Minibinder design against a Clostridium transcriptional repressor

Target, a transcriptional repressor from Clostridium (possibly a single domain): MIPKEIQEKIKFIIQENGLKLTNQRNAVLNAFFEKNYKHMNVEEVYNFSKAYCNEIGISTVYRSIIAFEKIGVLKKIETGEIYARYELTIPDKKLDHPHMVCKKCGRIIGAYDSEILEKLNAGRELIENKYDFKIDSESIVYYGICKECADS

Starting binder: GEEFEEDEEDDELFQEMERQYGPEFDRRFMRVMRRMEASDASDDEKLAMMEAFLMEFMEEVEEQQ

Here is the predicted structure of the unmutated complex.
Amino acid sequence: MIPKEIQEKIKFIIQENGLKLTNQRNAVLNAFFEKNYKHMNVEEVYNFSKAYCNEIGISTVYRSIIAFEKIGVLKKIETGEIYARYELTIPDKKLDHPHMVCKKCGRIIGAYDSEILEKLNAGRELIENKYDFKIDSESIVYYGICKECADS
Amino acid sequence: GEEFEEDEEDDELFQEMERQYGPEFDRRFMRVMRRMEASDASDDEKLAMMEAFLMEFMEEVEEQQ
Repeated sequence: MIPKEIQEKIKFIIQENGLKLTNQRNAVLNAFFEKNYKHMNVEEVYNFSKAYCNEIGISTVYRSIIAFEKIGVLKKIETGEIYARYELTIPDKKLDHPHMVCKKCGRIIGAYDSEILEKLNAGRELIENKYDFKIDSESIVYYGICKECADS
Repeated sequence: GEEFEEDEEDDELFQEMERQYGPEFDRRFMRVMRRMEASDASDDEKLAMMEAFLMEFMEEVEEQQ
């Protein structure tokens, strides 16, 4: 579950970009707040959104996803599957979590270990110092084979 | 202009079509969605394609009544 302070920042960003937080849009947003570690495609978002708005339709879910991605609240992750996957963009964080994409099954695994993030931050600072460049954002994706695909 | 102000009216129309026509509307919408996801369409182009689908669907169902 995304911390309440972060949830309110995201809602503020949405409203600042001219989007109303209707019951349907809130249902989609709550699915992402609850499943913040999960990279979801439109069908998964639809299924989880029903817990917050039972009558929500898939067209409304898809429209909400596109609107949220357009304003930067959702980050699109390409996996080679027909339907892209999405996750929340956490405001005010310059470090993004690395993502690992399995080339065989398309599974996305997020790396949230603080030690890994600290080392990546050190590398980012080194780059900024060496090249006199201010990094505003980053996206790190590793492509490989997940344990399940390697074991089979 | 700010295209998001019109999205609320479109959302209401999409919901009404889903309520009235249920699985048929959703099934046809999913075909359009699949095309959009397989394409290089921008977010703005996807929004326009969804609006065009909605208008076409509404016209077809009026002809049946």

All structures and binding effects described here were predicted by computation, not measured in a laboratory.

1. Status of Met30 to Arg in the binder: predicted affinity improved over the starting design. Met30, on helix 2, had rested against target Ile58. Arginine kept that contact and added a salt bridge to target Glu43, probably because its long stem could cover the isoleucine while its charged tip reached the acid. Although binder Glu18 lost a hydrogen bond to the target Ile58 backbone, this variant became the running best.

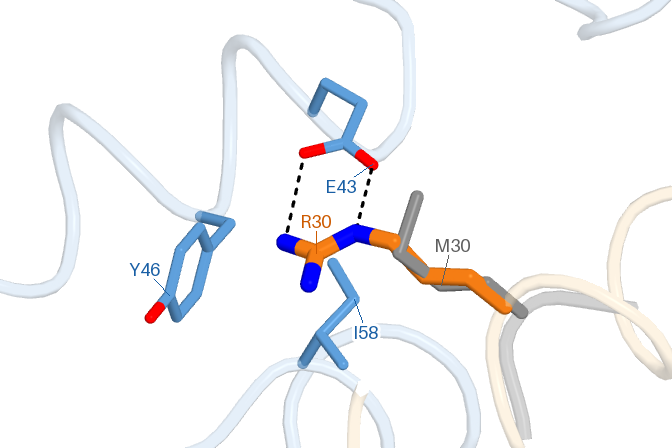
Met30 to Arg near target Glu43, Tyr46 and Ile58, with the old side chain gray, the new one orange and target residues blue. These views use one predicted model apiece and draw its polar contacts as dashes; the text follows the consensus of the predictions, so the two can differ.

2. Comment attached to Ala38 to Ser: seems not to matter for predicted binding. Either residue at this helix 2 position only grazed target Ile82, so the added hydroxyl apparently had little to offer. Ala38 stayed.

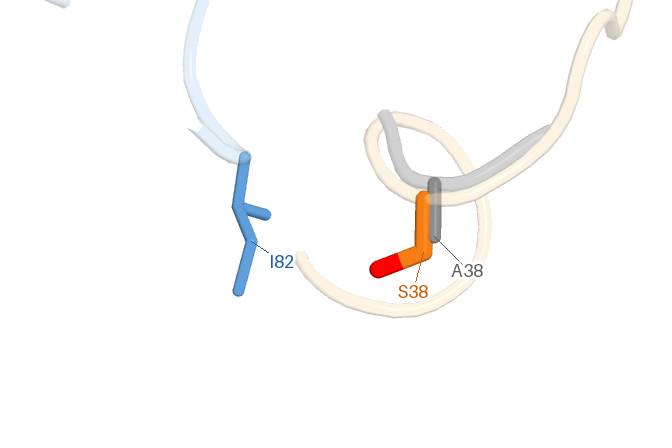
Ala38 to Ser beside target Ile82.

3. So, the Phe29 to Leu variant versus the running best: the variant was predicted to bind more weakly. From helix 2, the ring had lain against target Ile58, Ser59 and Tyr62, whereas leucine reached only Ser59. Binder helix 1 also gained and lost contacts, but the smaller side chain's poorer coverage was the likeliest cause. Phe29 was kept.

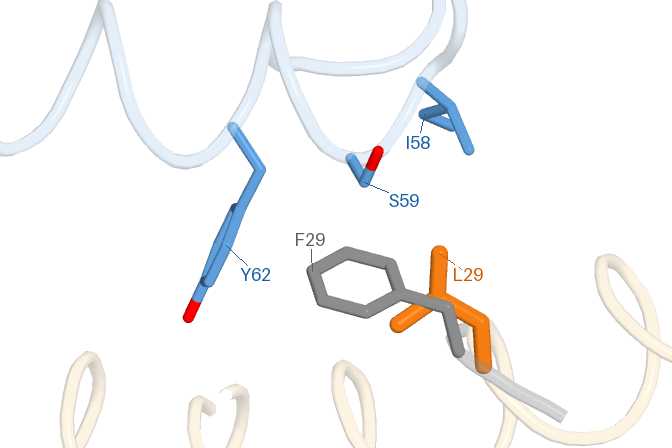
Phe29 to Leu with target Ile58, Ser59 and Tyr62.

4. Glu2 to Val in the binder was expected to leave affinity for the target intact. Neither residue, at the start of helix 1, made lasting contact with the target. The mutation was not carried forward.

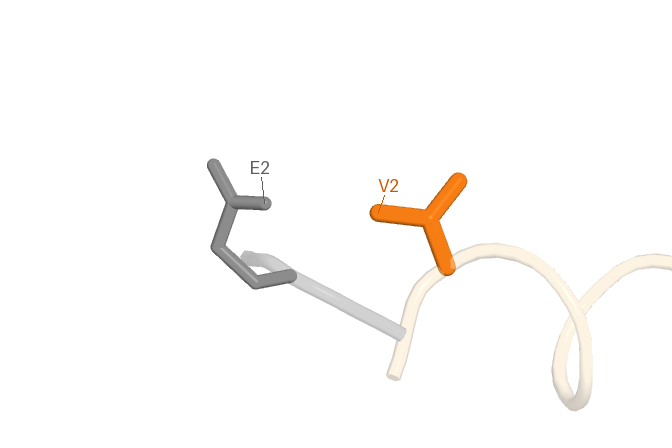
Glu2 to Val, with the old binder overlaid on the new pose and no target residue close enough to draw.

5. In our computational screen, Glu37 to Met was predicted to weaken binding. This helix 2 glutamate had hydrogen-bonded to target Tyr62 and the Ala84 backbone. Methionine preserved the packing against target Tyr62, Ile82 and Tyr83 and added Val42, but the hydrogen bonds disappeared. Extra nonpolar contact seemed a poor substitute, and Glu37 remained.

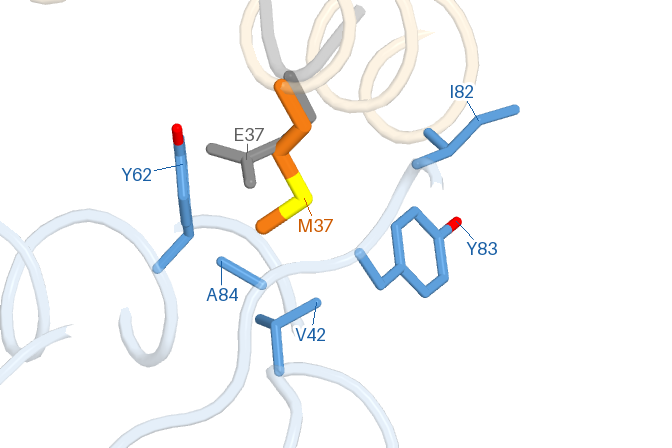
Glu37 to Met among target Val42, Tyr62, Ile82, Tyr83 and Ala84.

6. The short version for Glu37 to Gln: likely worse binding, as modelled. Despite its similar size, glutamine made none of glutamate's hydrogen bonds and touched only target Ile82. Together with the methionine result, this suggested that the site favored the carboxylate itself, a strong hydrogen-bond acceptor. The running best stood.

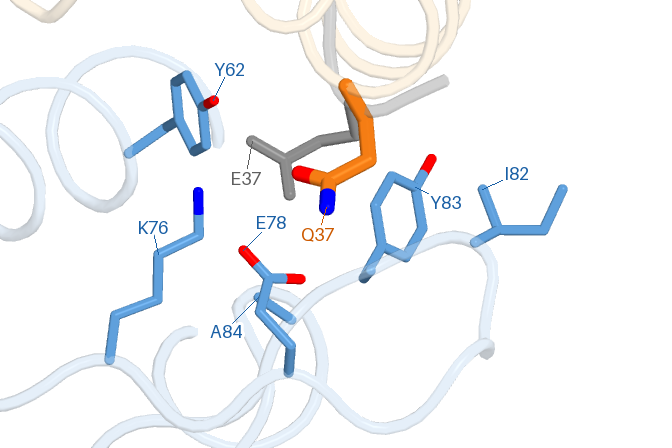
Glu37 to Gln with target Tyr62, Lys76, Glu78, Ile82, Tyr83 and Ala84.

7. Status of Asp7 to Ile, Asp10 to Ser and Glu51 to Asp together: predicted affinity improved over the running best. On helix 1, Asp7 had only brushed target Arg25 and Arg63, while Ile7 hydrogen-bonded to Arg63 through its own backbone. Binder position 10 stayed at the fringe of that arginine. On helix 3, Asp51 formed a salt bridge with target Arg63 where Glu51 had lacked a steady partner, and binder Leu47 gained contact with target Lys70. Better engagement of Arg63 may explain the gain, though no mutation was tested alone. All three entered the running best.

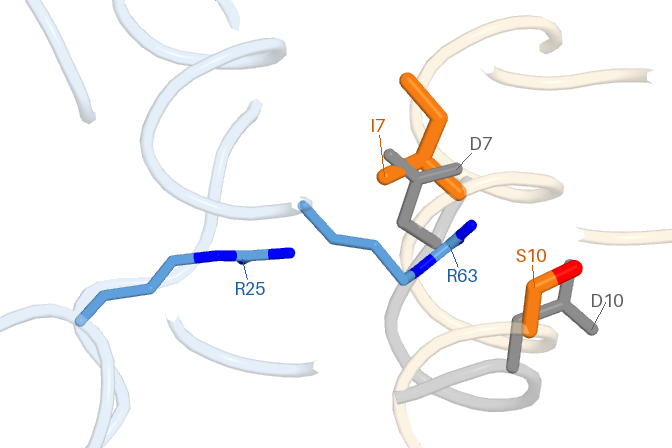
Asp7 to Ile and Asp10 to Ser near target Arg25 and Arg63.

8. Comment attached to Ala48 to Arg: seems to make no difference to computed binding. Like the alanine, the much longer arginine found no consistent target partner from this helix 3 position. Ala48 was retained.

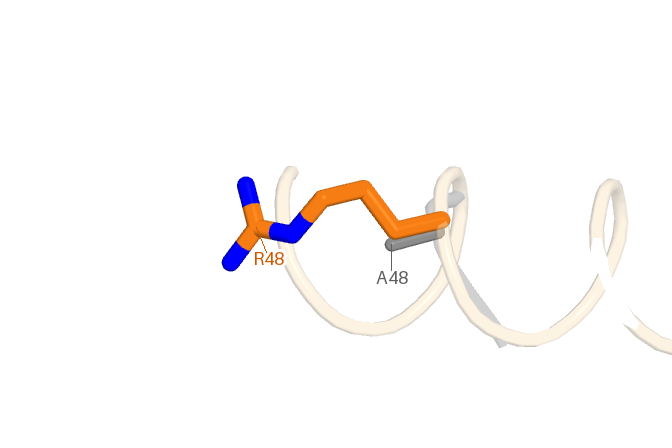
Ala48 to Arg, with no target residue near enough to show.

9. So, the variant with Ile7 to Gln, Phe29 to Met and Met50 to Glu versus the running best: predicted binding was far weaker. The binder could not be placed reliably, leaving its new contacts unknown. Met50 had lain against target Tyr62 and Arg63, and Phe29 also against Tyr62. Removing a ring and introducing a charge may have disrupted this patch, but the mutations' effects could not be separated. None was kept.

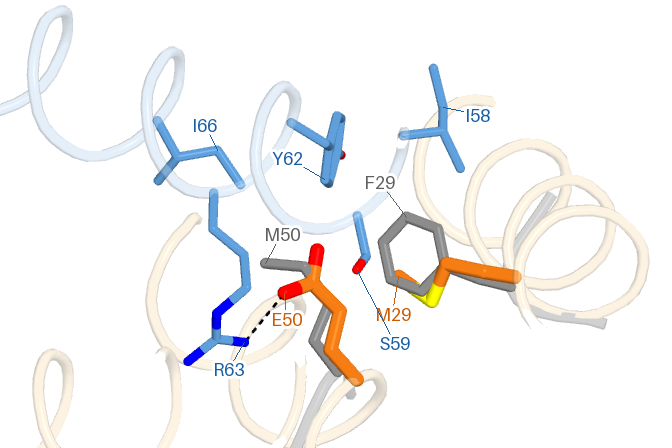
Met50 to Glu and Phe29 to Met with target Ile58, Ser59, Tyr62, Arg63 and Ile66.

10. Met33 to Gly in the binder was expected to lower affinity for the target. Methionine had nestled among target Val42, Ile58, Tyr62 and Tyr83, while glycine scarcely reached Tyr62. Removing the side chain probably left this hydrophobic site unfilled, and glycine may also have loosened helix 2. Met33 stayed.

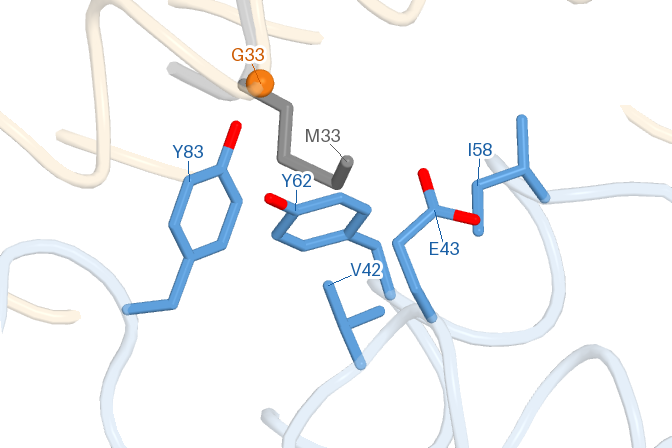
Met33 to Gly among target Val42, Glu43, Ile58, Tyr62 and Tyr83.

11. In our computational screen, Glu8 to Asn was predicted to leave binding about unchanged. On helix 1, asparagine preserved the packing against target Lys20 and the hydrogen bond to its backbone. It exchanged a salt bridge with target Arg25 for a hydrogen bond and also bonded to the target Gly18 backbone. These changes may have balanced out, and Glu8 remained.

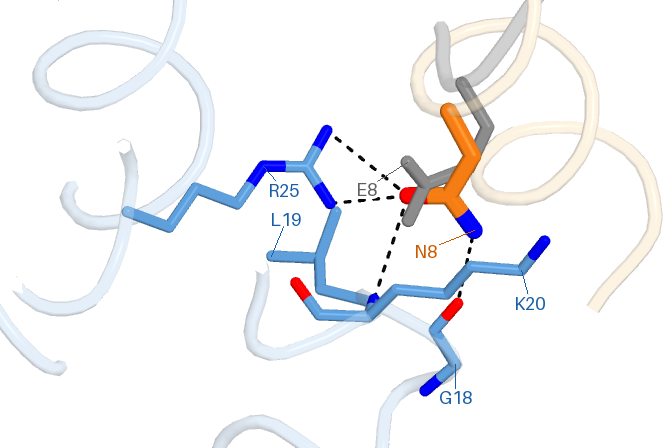
Glu8 to Asn beside target Gly18, Leu19, Lys20 and Arg25.

12. The short version for Glu18 to Gln: likely no change in computed binding. This helix 1 residue still lay against target Gly57 but lost its hydrogen bonds to the side chains and backbone of target Ser59 and Thr60. The contacts did not explain why that cost so little. Glu18 was kept.

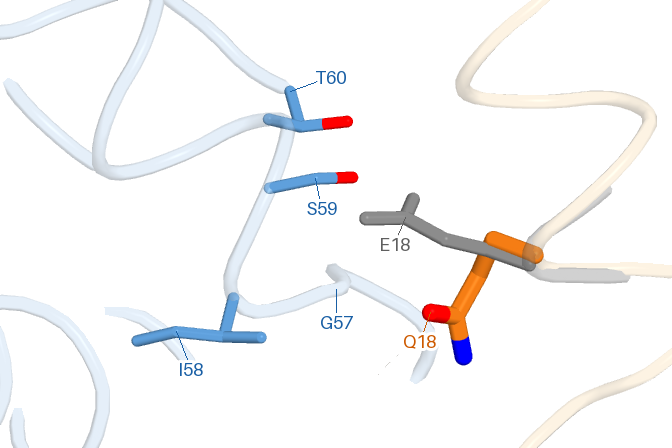
Glu18 to Gln with target Gly57, Ile58, Ser59 and Thr60.

13. Status of Asp43 to Lys: predicted affinity retained from the running best. Both residues packed from helix 3 against target Ile66 and Lys70, and lysine turned a like-charge approach to target Glu69 into a salt bridge. Placing a positive charge near target Lys70 may have offset the benefit. The mutation was not adopted.

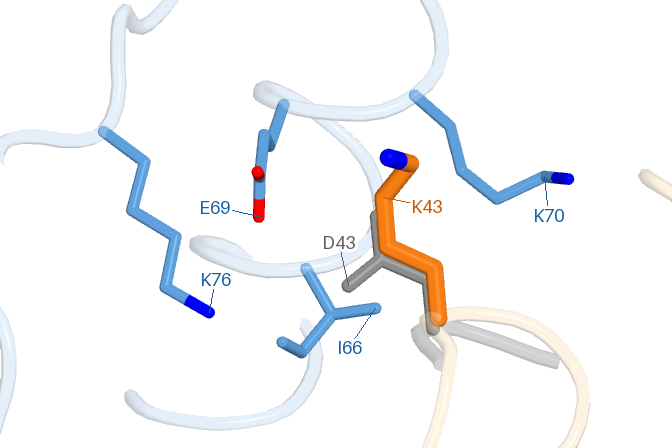
Asp43 to Lys near target Ile66, Glu69, Lys70 and Lys76.

14. Comment attached to Arg30 to Ile, Met36 to Phe and Ala38 to Phe, all on helix 2: seems to hurt predicted binding badly. Ile30 still touched target Ile58 but could not pair with Glu43. Phe36 lost methionine's contact with target Tyr62, while Phe38 gained packing against target Glu81 and Ile82. Binder Met33 also parted from target Val42. The missing salt bridge plausibly contributed, given variant 1, but its share was unknown. The set was discarded.

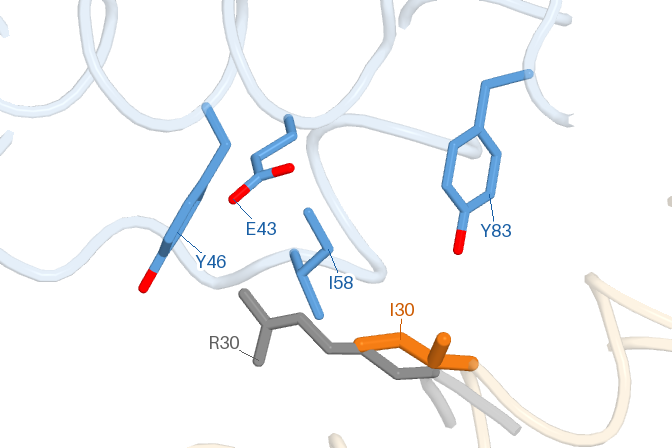
Arg30 to Ile with target Glu43, Tyr46, Ile58 and Tyr83.

15. So, the Gln15 to Glu variant versus the running best: they were predicted to bind about the same. Glutamine, on helix 1, had leaned on target Gln24, whereas glutamate only skimmed Gln24 and Thr60. That packing apparently contributed little. Gln15 stayed.

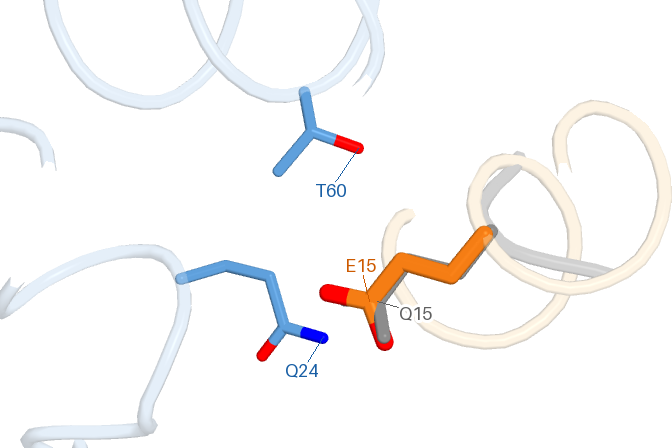
Gln15 to Glu near target Gln24 and Thr60.

16. Met50 to Phe in the binder was expected to lower affinity for the target. On helix 3, the ring kept contact with target Tyr62 but not Arg63, and binder Leu47 lost touch with target Lys70. A flexible methionine probably fitted this space better than a rigid ring, and it was retained.

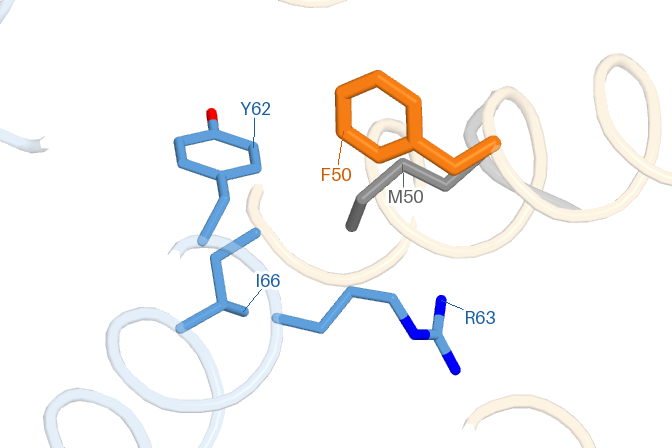
Met50 to Phe beside target Tyr62, Arg63 and Ile66.

17. In our computational screen, Asp11 to Phe, Phe25 to Lys and Glu37 to Arg together were predicted to weaken binding greatly. No trustworthy bound arrangement emerged. Asp11 had formed salt bridges with target Arg25 and Arg63, which phenylalanine cannot do, and Phe25 had only grazed target Ser59. Arg37 reversed the charge of an acid favored in variants 5 and 6. Any of these changes could have contributed, and none was carried forward.

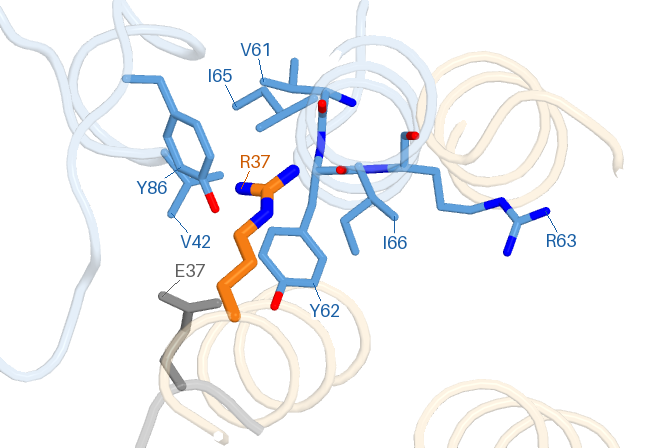
Glu37 to Arg, with the variant overlaid on the earlier pose, near target Val42, Val61, Tyr62, Arg63, Ile65, Ile66 and Tyr86.

The best design overall was variant 7, carrying Asp7 to Ile, Asp10 to Ser, Met30 to Arg and Glu51 to Asp. Its interface was modelled with confidence, and its predicted binding was far better than that of the starting design.

Final binder: GEEFEEIEESDELFQEMERQYGPEFDRRFRRVMRRMEASDASDDEKLAMMDAFLMEFMEEVEEQQ

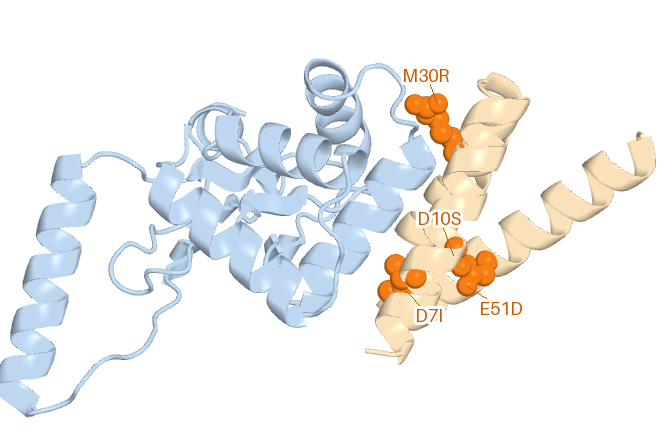
The final complex, with the target pale blue, the binder pale orange and side chains that differ from the start as orange spheres.

The predictions favored a binder that covered the surface around target Ile58 and Tyr62 with well-fitted nonpolar side chains: an aromatic ring at binder position 29 and flexible methionines at 33 and 50. Around this patch, they favored a carboxylate at position 37 for target Tyr62 and the Ala84 backbone, and an arginine at 30 to reach target Glu43. In the best design, binder Asp11 paired with target Arg25 and Arg63, and Asp51 with Arg63, although neither acid was tested alone.

Binder positions 2, 8, 15, 18, 38, 43 and 48 tolerated the single mutations tried without improving, so a modelled salt bridge or hydrogen bond did not always matter. The predictions argued against shrinking binder Phe29 or Met33, putting a bulky ring in place of Met50, or replacing Glu37, even with the similarly shaped glutamine.